The target is a histidine phosphatase family protein from Eubacteriales Family XIII. Incertae Sedis: MELYIVRHGITTWNKERRIQGSSDIPLAEEGIQMARKTAEGLRNVSFDRIFSSPLARAFETARIIKGDRELAIKQDERLQEMGFGIGEGAEYVEPVQDGASLLDGFYDWPQDYQAPEGGESFADVCRRADSFLEELRTVDPAVKRVLIVAHAAVNQTLFRFLEGLDLKDLWKHPRQPNCAATIAELTVDSSRIVERDKVFY

The starting binder is an antibody Fv: VH: QVQLQESGPGLVKPSQTLSLTCSFSGFSYPLSKISAGWIRQPSGKGLEWLAHIWSDGDTDYNPSLKSRLTISKDTSKNQVSLKITSVTAADTAVYFCARVRGGPGSFSSWGQGTLVTVSS VL: DIQMTQSTSSLSASVGDRVTITCRASQSVIINLNWYQQKPGKAVKLLIYWADRLASGVPSRFSGSGSGTDYTLTISSLQQEDFATYFCQQTKNYPLTFGQGTKLEIK

This is the structural model for those sequences.
């Protein structure tokens, strides 16, 4: 089957560079417009199923892309963004000094990243992302094309699964832009990414 | 607080091997957790990326120079090294080492650079 | 390879001026763009990452913008310490490539 994996549109916290995680921040107006342009670019692509993170920014992006298609959006909690616990709401700034960030190792050594209190490790996110894709690859062979709308960190773990990467290589590719679509092939026993970060805005 | 200092020979004759060393100090993590790279700048010209060495020891090289480049890391000495074989006058430049960050791919901290001249 | 072009090699400006420096990629880099400041005798300094995010300790008078192929660095009110050479850099594809630089001089 072919997967279209989309990151939600811009939120006010994206614009403020604040860590969102499980915090339920809605789309900004710019994010709604990005989602509308993405919907226009994908209007001739038929989907057999649509999955979304239950968080509002992802679900609303999925609703806009769905448009008038006669498909239900299936919310799946395994597609939620990585939890950042007490780090949620904090501004992320590229640190000059080691140890000055709640997110030390997030990009540099994801396999050894220490989550803030109440947050998730990358291994935690990979476990639920892998569970989702393993279930999806065994669905009805008549399902040819699937839309998945989620978040930056969880989508990166989906890409890791699809390419068979180790956690240390999680950020081999740049962070997915808002409303970018990555296209992948998923079969019962193989997977690959076909096209990265396709944008319609 | 993280400080990088390049060390090199100053003058190298054509066809020889250029060896550069970058010393790391003032950082909170072992060098085994630090990714680094080398960049050069010929006089009055732009910056050219040469190589990365990642925290786990994986390497990436500029394809145009790959056959001549070797980047390595010595964690016991807190040093990253670059070798360039078969140098010519075209390798005359200021050489910088820098810390590389995985997410943005940015060179977040740089040394002050060391001039290497290739001349007979 | 992705070529990065800074069309202006030198700019003259006065303290207090608003300055804009441009950078164009030969193909889309989708915000994978950084800005650096270079002063003679000083270590190069990261200013902006991911097109528009300030690195730690960078004054708020610096800002970045752009997407796709066209990017700008803006200094809203030029200070004496801002006279330097500025480089853009893409991180979308290897080899990593830099613009040739824009030198900002005192008028």

The site consists mostly of target loops, which mix acids (Glu94, Asp98, Asp104, Asp108) with rings (Tyr107, Trp109, Pro174, Pro177) and the basic Arg17 and Lys168. Binder residues are marked heavy or light and numbered sequentially along each chain; unmarked residues belong to the target. All structures and binding effects here are computed, and none is measured.

## Step 1: heavy Y29S

What happens when CDR-H1 trades a tyrosine for a small serine?

Result: The variant comes out far behind in the prediction. Heavy Tyr29 rests against Asp98, Asp104 and Trp109 and hydrogen-bonds to Asp104. The serine variant cannot be placed reliably, suggesting that this design depends on those contacts.

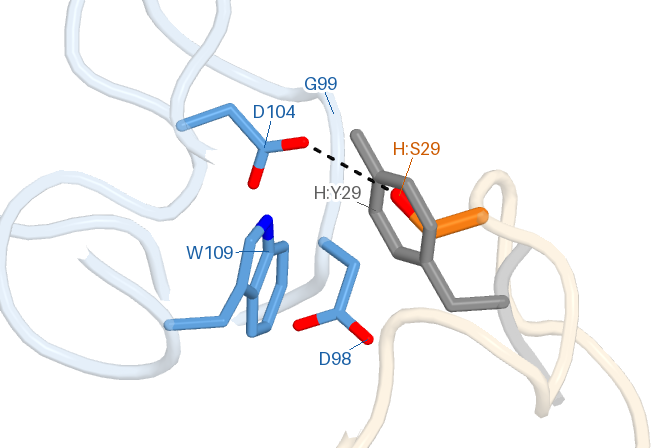
Heavy Y29S, with the old side chain gray, the new one orange, and target Asp98, Asp104 and Trp109 blue. Throughout, dashed lines are the polar contacts of just the one model drawn; a bond that most other predictions lack is treated as absent in the text.

## Step 2: heavy Y29R

How does arginine fare in the same acidic surroundings?

Result: The mutation is predicted to be deleterious. Arginine could in principle pair with Asp98 or Asp104, but no dependable pose emerges. Charge apparently does not replace the tyrosine's ring and hydroxyl.

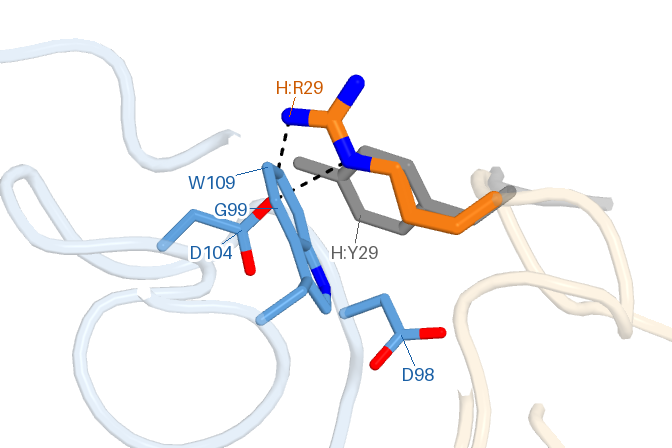
Heavy Y29R beside target Asp98, Asp104 and Trp109.

## Step 3: light I30Y

What does an aromatic ring do at this CDR-L1 position?

Result: The variant is less likely to bind, by the model. Light Ile30 makes nonpolar contact with Pro177 and Val199. Tyrosine may be too bulky there, though its placement is uncertain.

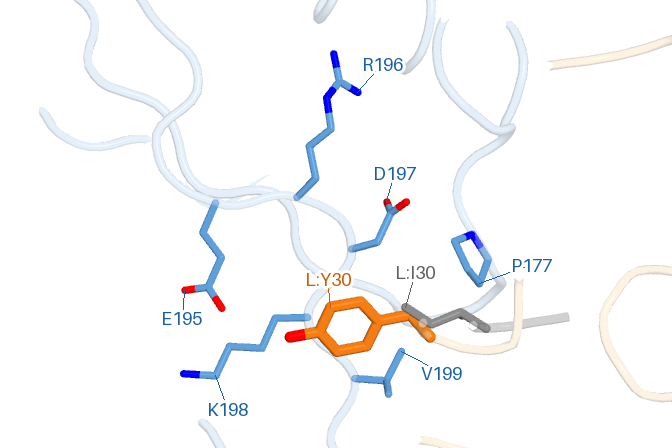
Light I30Y beside target Pro177, Asp197 and Val199.

## Step 4: light N32S

Does shortening a polar CDR-L1 side chain matter?

Result: The mutation is predicted to be neutral and is not kept. Light Asn32 lies against Pro174, which serine only grazes, so this contact probably contributes little.

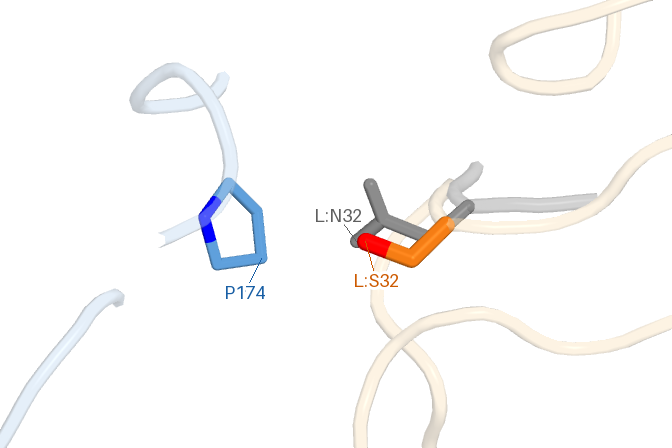
Light N32S beside target Pro174.

## Step 5: heavy G103S

What follows when this CDR-H3 glycine gains a side chain?

Result: The variant is much less likely to bind, by the model. Heavy Gly103 only brushes Tyr107, and the variant has no reliable pose, so contacts do not explain the drop. The loop may need glycine's backbone freedom.

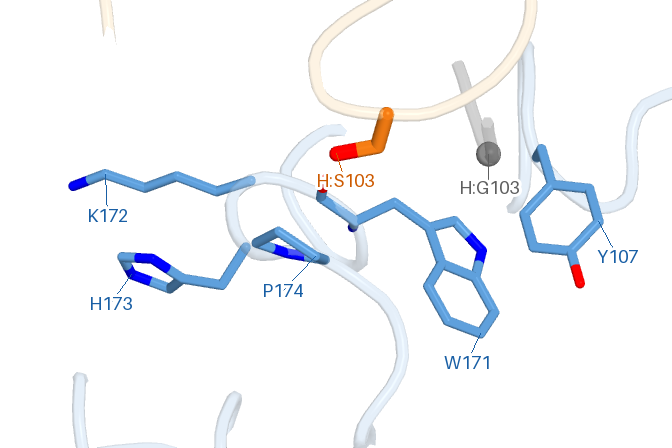
Heavy G103S laid onto the earlier design's pose, near target Tyr107, Trp171 and Lys172.

## Step 6: heavy Y29L

How does leucine compare with the CDR-H1 tyrosine?

Result: It comes out far behind in the prediction. Leucine cannot form the side-chain hydrogen bond to Asp104, and its own contacts are unresolved. Hydrophobic bulk alone seems insufficient in this design.

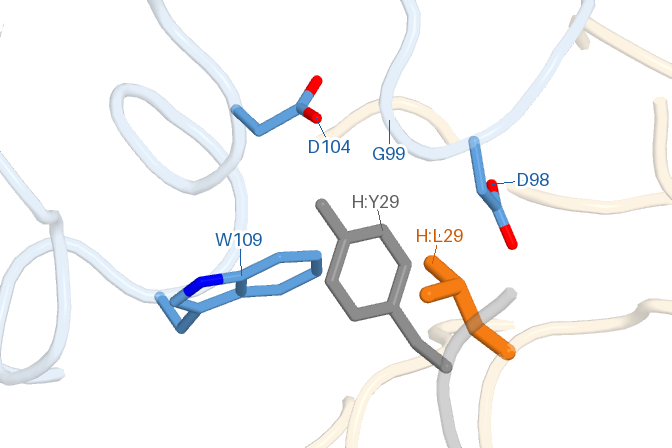
Heavy Y29L laid onto the earlier design's pose, near target Asp98, Asp104 and Trp109.

## Step 7: heavy R99K

What if CDR-H3 swaps one positive residue for another?

Result: The swap is predicted to be deleterious. Heavy Arg99 forms a salt bridge with Asp98. Lysine keeps the charge but yields no trustworthy pose, hinting that arginine's reach or forked tip matters.

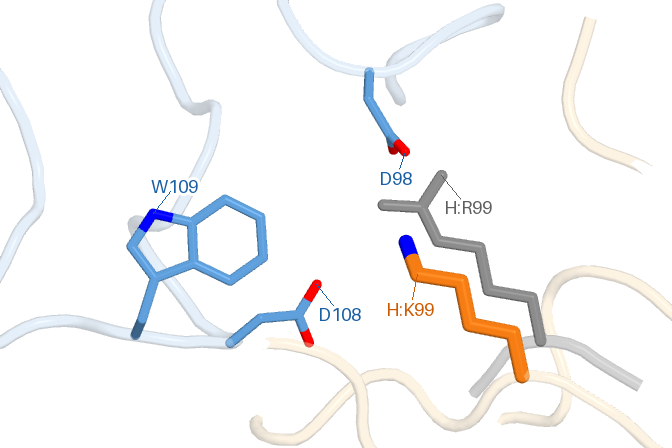
Heavy R99K beside target Asp98, Asp108 and Trp109.

## Step 8: heavy R101S

How does serine fare in place of another CDR-H3 arginine?

Result: It comes out about level in the prediction and is not kept. Heavy Arg101 pairs with Glu94 and Asp108 and hydrogen-bonds to the Pro95 backbone. Serine instead hydrogen-bonds to Glu94, while heavy Arg99 loses its Asp98 bridge and light Ser56 leaves Pro95. The new bond may offset some of these losses.

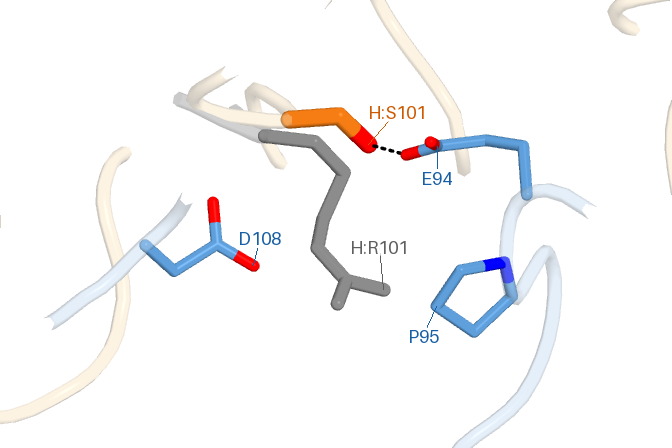
Heavy R101S beside target Glu94, Pro95 and Asp108.

## Step 9: light I30K

What does a positive charge do in place of the CDR-L1 isoleucine?

Result: The mutation is predicted to be strongly deleterious, and the model settles on no clear pose. Together with the tyrosine result, this suggests that Pro177 and Val199 favor a compact, nonpolar partner.

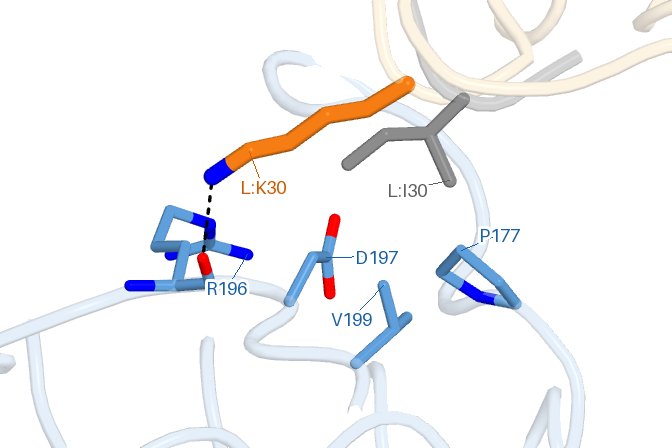
Light I30K beside target Pro177, Asp197 and Val199.

## Step 10: heavy R101F

What if heavy Arg101 becomes phenylalanine?

Result: The variant comes out behind in the prediction, with its placement uncertain. Phenylalanine offers neither arginine's salt bridges nor serine's hydrogen bond, so the surface around Glu94 and Asp108 probably prefers a polar neighbor.

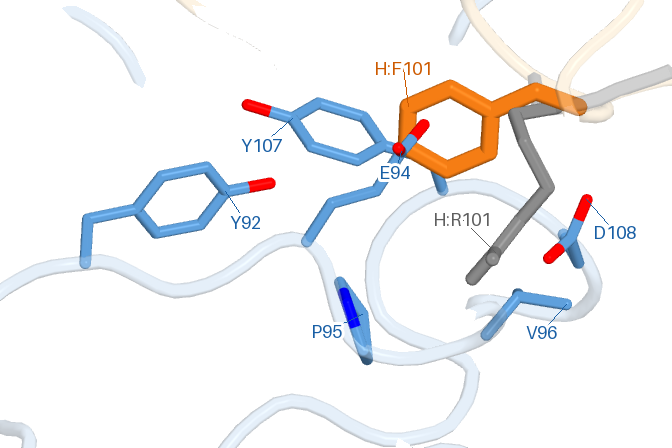
Heavy R101F beside target Glu94, Pro95, Tyr107 and Asp108.

## Step 11: heavy P104S

What happens when a CDR-H3 proline becomes serine?

Result: The mutation is predicted to be beneficial and gives a new running best. Proline merely rests on Glu94, whereas heavy Ser104 hydrogen-bonds to it, as heavy Ser106 now does too. Heavy Arg99 gains a salt bridge to Asp108, although heavy Arg101 loses its Glu94 bridge and heavy Ser28 its packing against Asp98. Removing the rigid proline may let the loop turn hydroxyls toward the acid.

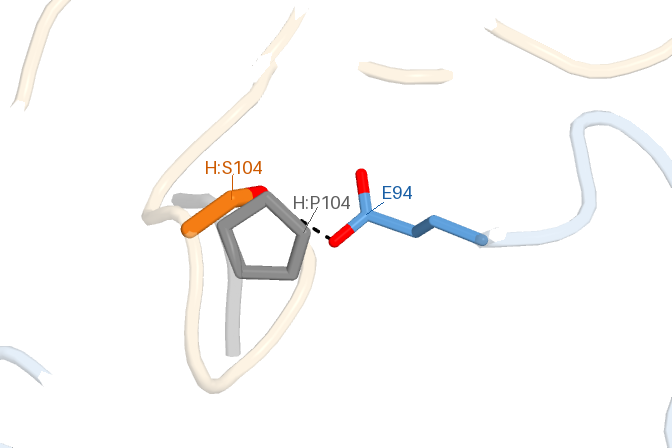
Heavy P104S beside target Glu94.

## Step 12: heavy G102R

With heavy P104S carried forward, what does arginine do in place of this CDR-H3 glycine?

Result: The variant is about as likely to bind, by the model, and is not kept. Arginine preserves the backbone hydrogen bond to Asp108 and adds contact with Tyr107 and Trp171, while light Trp50 meets Tyr92. However, heavy Trp54 and heavy Asp58 lose Lys172, and heavy Arg99 loses Asp108. Gains and losses appear to cancel.

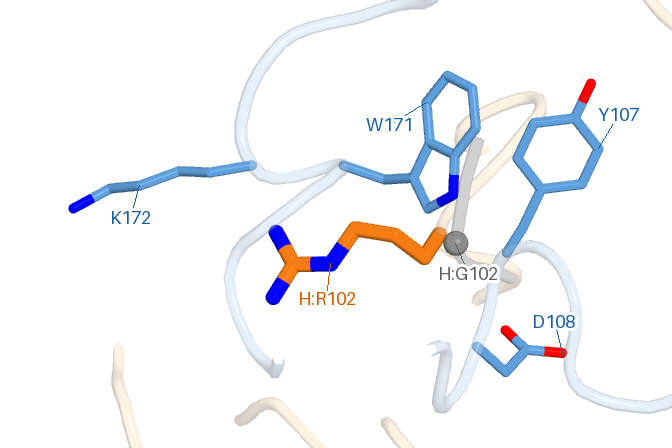
Heavy G102R beside target Tyr107, Asp108, Trp171 and Lys172.

## Step 13: light K92R

Does the choice of positive residue matter in CDR-L3?

Result: Arginine comes out ahead in the prediction and joins the running best. Light Lys92 scarcely reaches Pro174, whereas arginine lies against Asp197 and forms a salt bridge with it. Its longer reach and broad charged tip likely allow this pairing, which seems to outweigh light Asn32 losing Pro174.

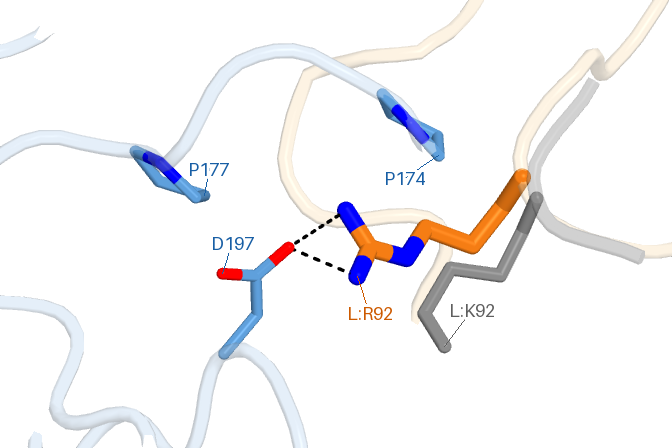
Light K92R beside target Pro174, Pro177 and Asp197.

## Step 14: light R53Y

What follows when a CDR-L2 arginine becomes tyrosine?

Result: The variant is more likely to bind, by the model, and becomes the running best. Light Arg53 hydrogen-bonds to the Asn14 backbone but presses against the equally positive Arg17. Tyrosine gives up that bond and nestles against Arg17 and Tyr92. Light Asp52 gains a salt bridge to Arg17, and light Trp50 reaches Tyr92. Relieved repulsion and added packing plausibly both help.

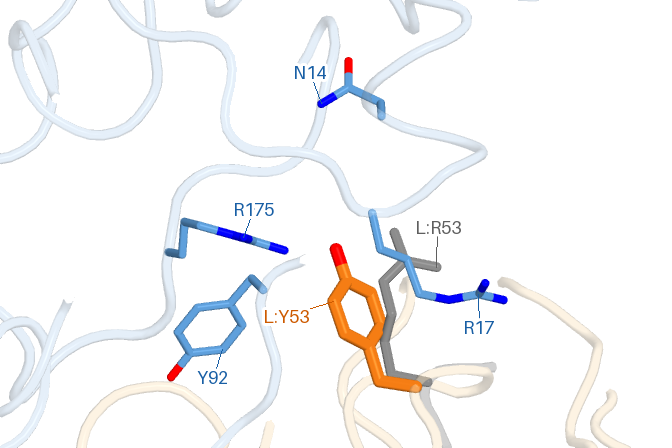
Light R53Y beside target Asn14, Arg17 and Tyr92.

## Step 15: heavy D58Y

How does tyrosine fare in place of a CDR-H2 aspartate?

Result: The mutation is predicted to be deleterious, so the running best stands. Heavy Asp58 sits near the like-charged Asp169 but also pairs with Lys172. Tyrosine finds no lasting contact, and heavy Trp54 loses its packing against Lys172, heavy Asp56 its packing against Lys168, and light Asp52 its Arg17 bridge. The Lys172 pairing seems worth the nearby repulsion.

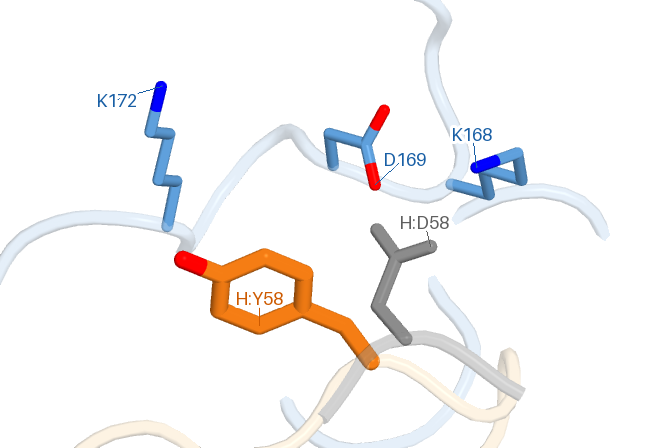
Heavy D58Y beside target Lys168, Asp169 and Lys172.

## Step 16: light S56D

What does an added negative charge do in CDR-L2?

Result: It is predicted to be neutral and is not kept. Contact shifts from Val96 to Val93, apparently an even trade, and the charge finds no partner.

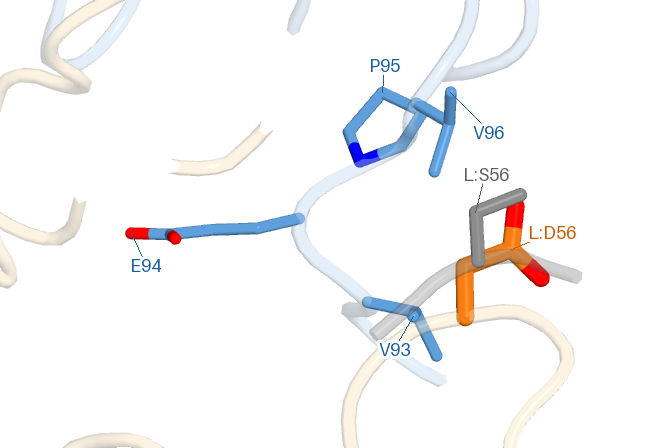
Light S56D beside target Val93 and Val96.

## Step 17: heavy Y29S

How does serine at heavy position 29 fare in the current running best?

Result: It comes out about level in the prediction, and tyrosine stays. Serine loses Asp104 but still touches Asp98 and Trp109, and it hydrogen-bonds to Asp98. The contrast with step 1 suggests that contacts gained elsewhere reduce dependence on the tyrosine.

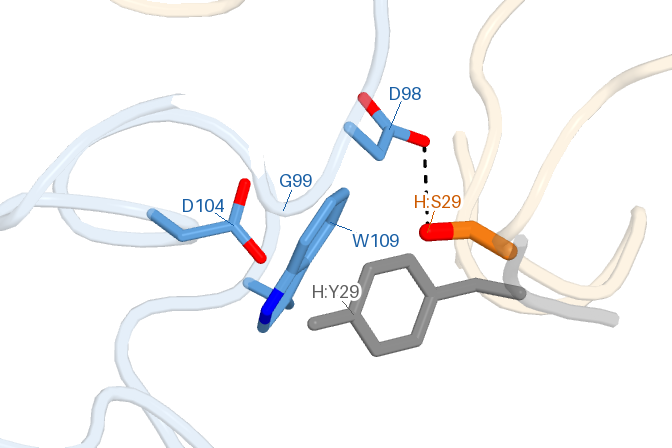
Heavy Y29S beside target Asp98, Asp104 and Trp109.

## What the predictions favor

The overall best carries heavy P104S and light K92R/R53Y and comes out far ahead of the start, with a confidently predicted interface: VH: QVQLQESGPGLVKPSQTLSLTCSFSGFSYPLSKISAGWIRQPSGKGLEWLAHIWSDGDTDYNPSLKSRLTISKDTSKNQVSLKITSVTAADTAVYFCARVRGGSGSFSSWGQGTLVTVSS VL: DIQMTQSTSSLSASVGDRVTITCRASQSVIINLNWYQQKPGKAVKLLIYWADYLASGVPSRFSGSGSGTDYTLTISSLQQEDFATYFCQQTRNYPLTFGQGTKLEIK

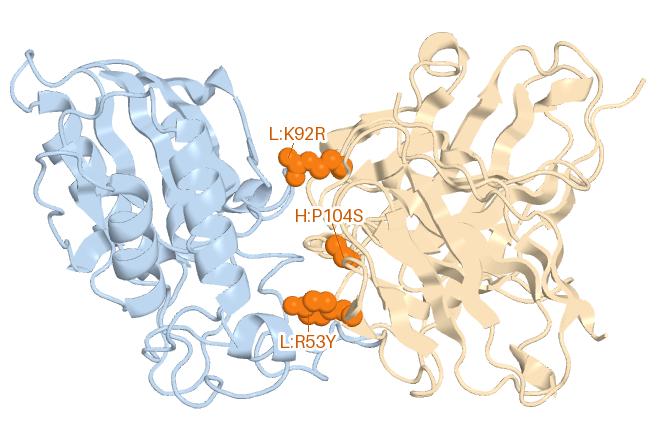
The whole final complex, with the target pale blue, the binder pale orange and the mutated side chains as orange spheres.

The predictions favor positive and hydrogen-bonding partners for the target's acids: heavy Arg99 for Asp98 and Asp108, heavy Ser104 and heavy Ser106 for Glu94, heavy Lys33 for Asp112, light Arg92 for Asp197, and a polar residue at heavy 101. They also favor light Tyr53 against Arg17 and Tyr92, compact nonpolar light Ile30 against Pro177, and acidic heavy Asp58 opposite Lys172. Heavy Tyr29 matters greatly in the starting design, although the best design tolerates serine there.

By the model, the choices to avoid are a positive charge against Arg17, a ring or lysine at light 30, lysine at heavy 99, phenylalanine at heavy 101, tyrosine at heavy 58, and even a small serine in place of heavy Gly103.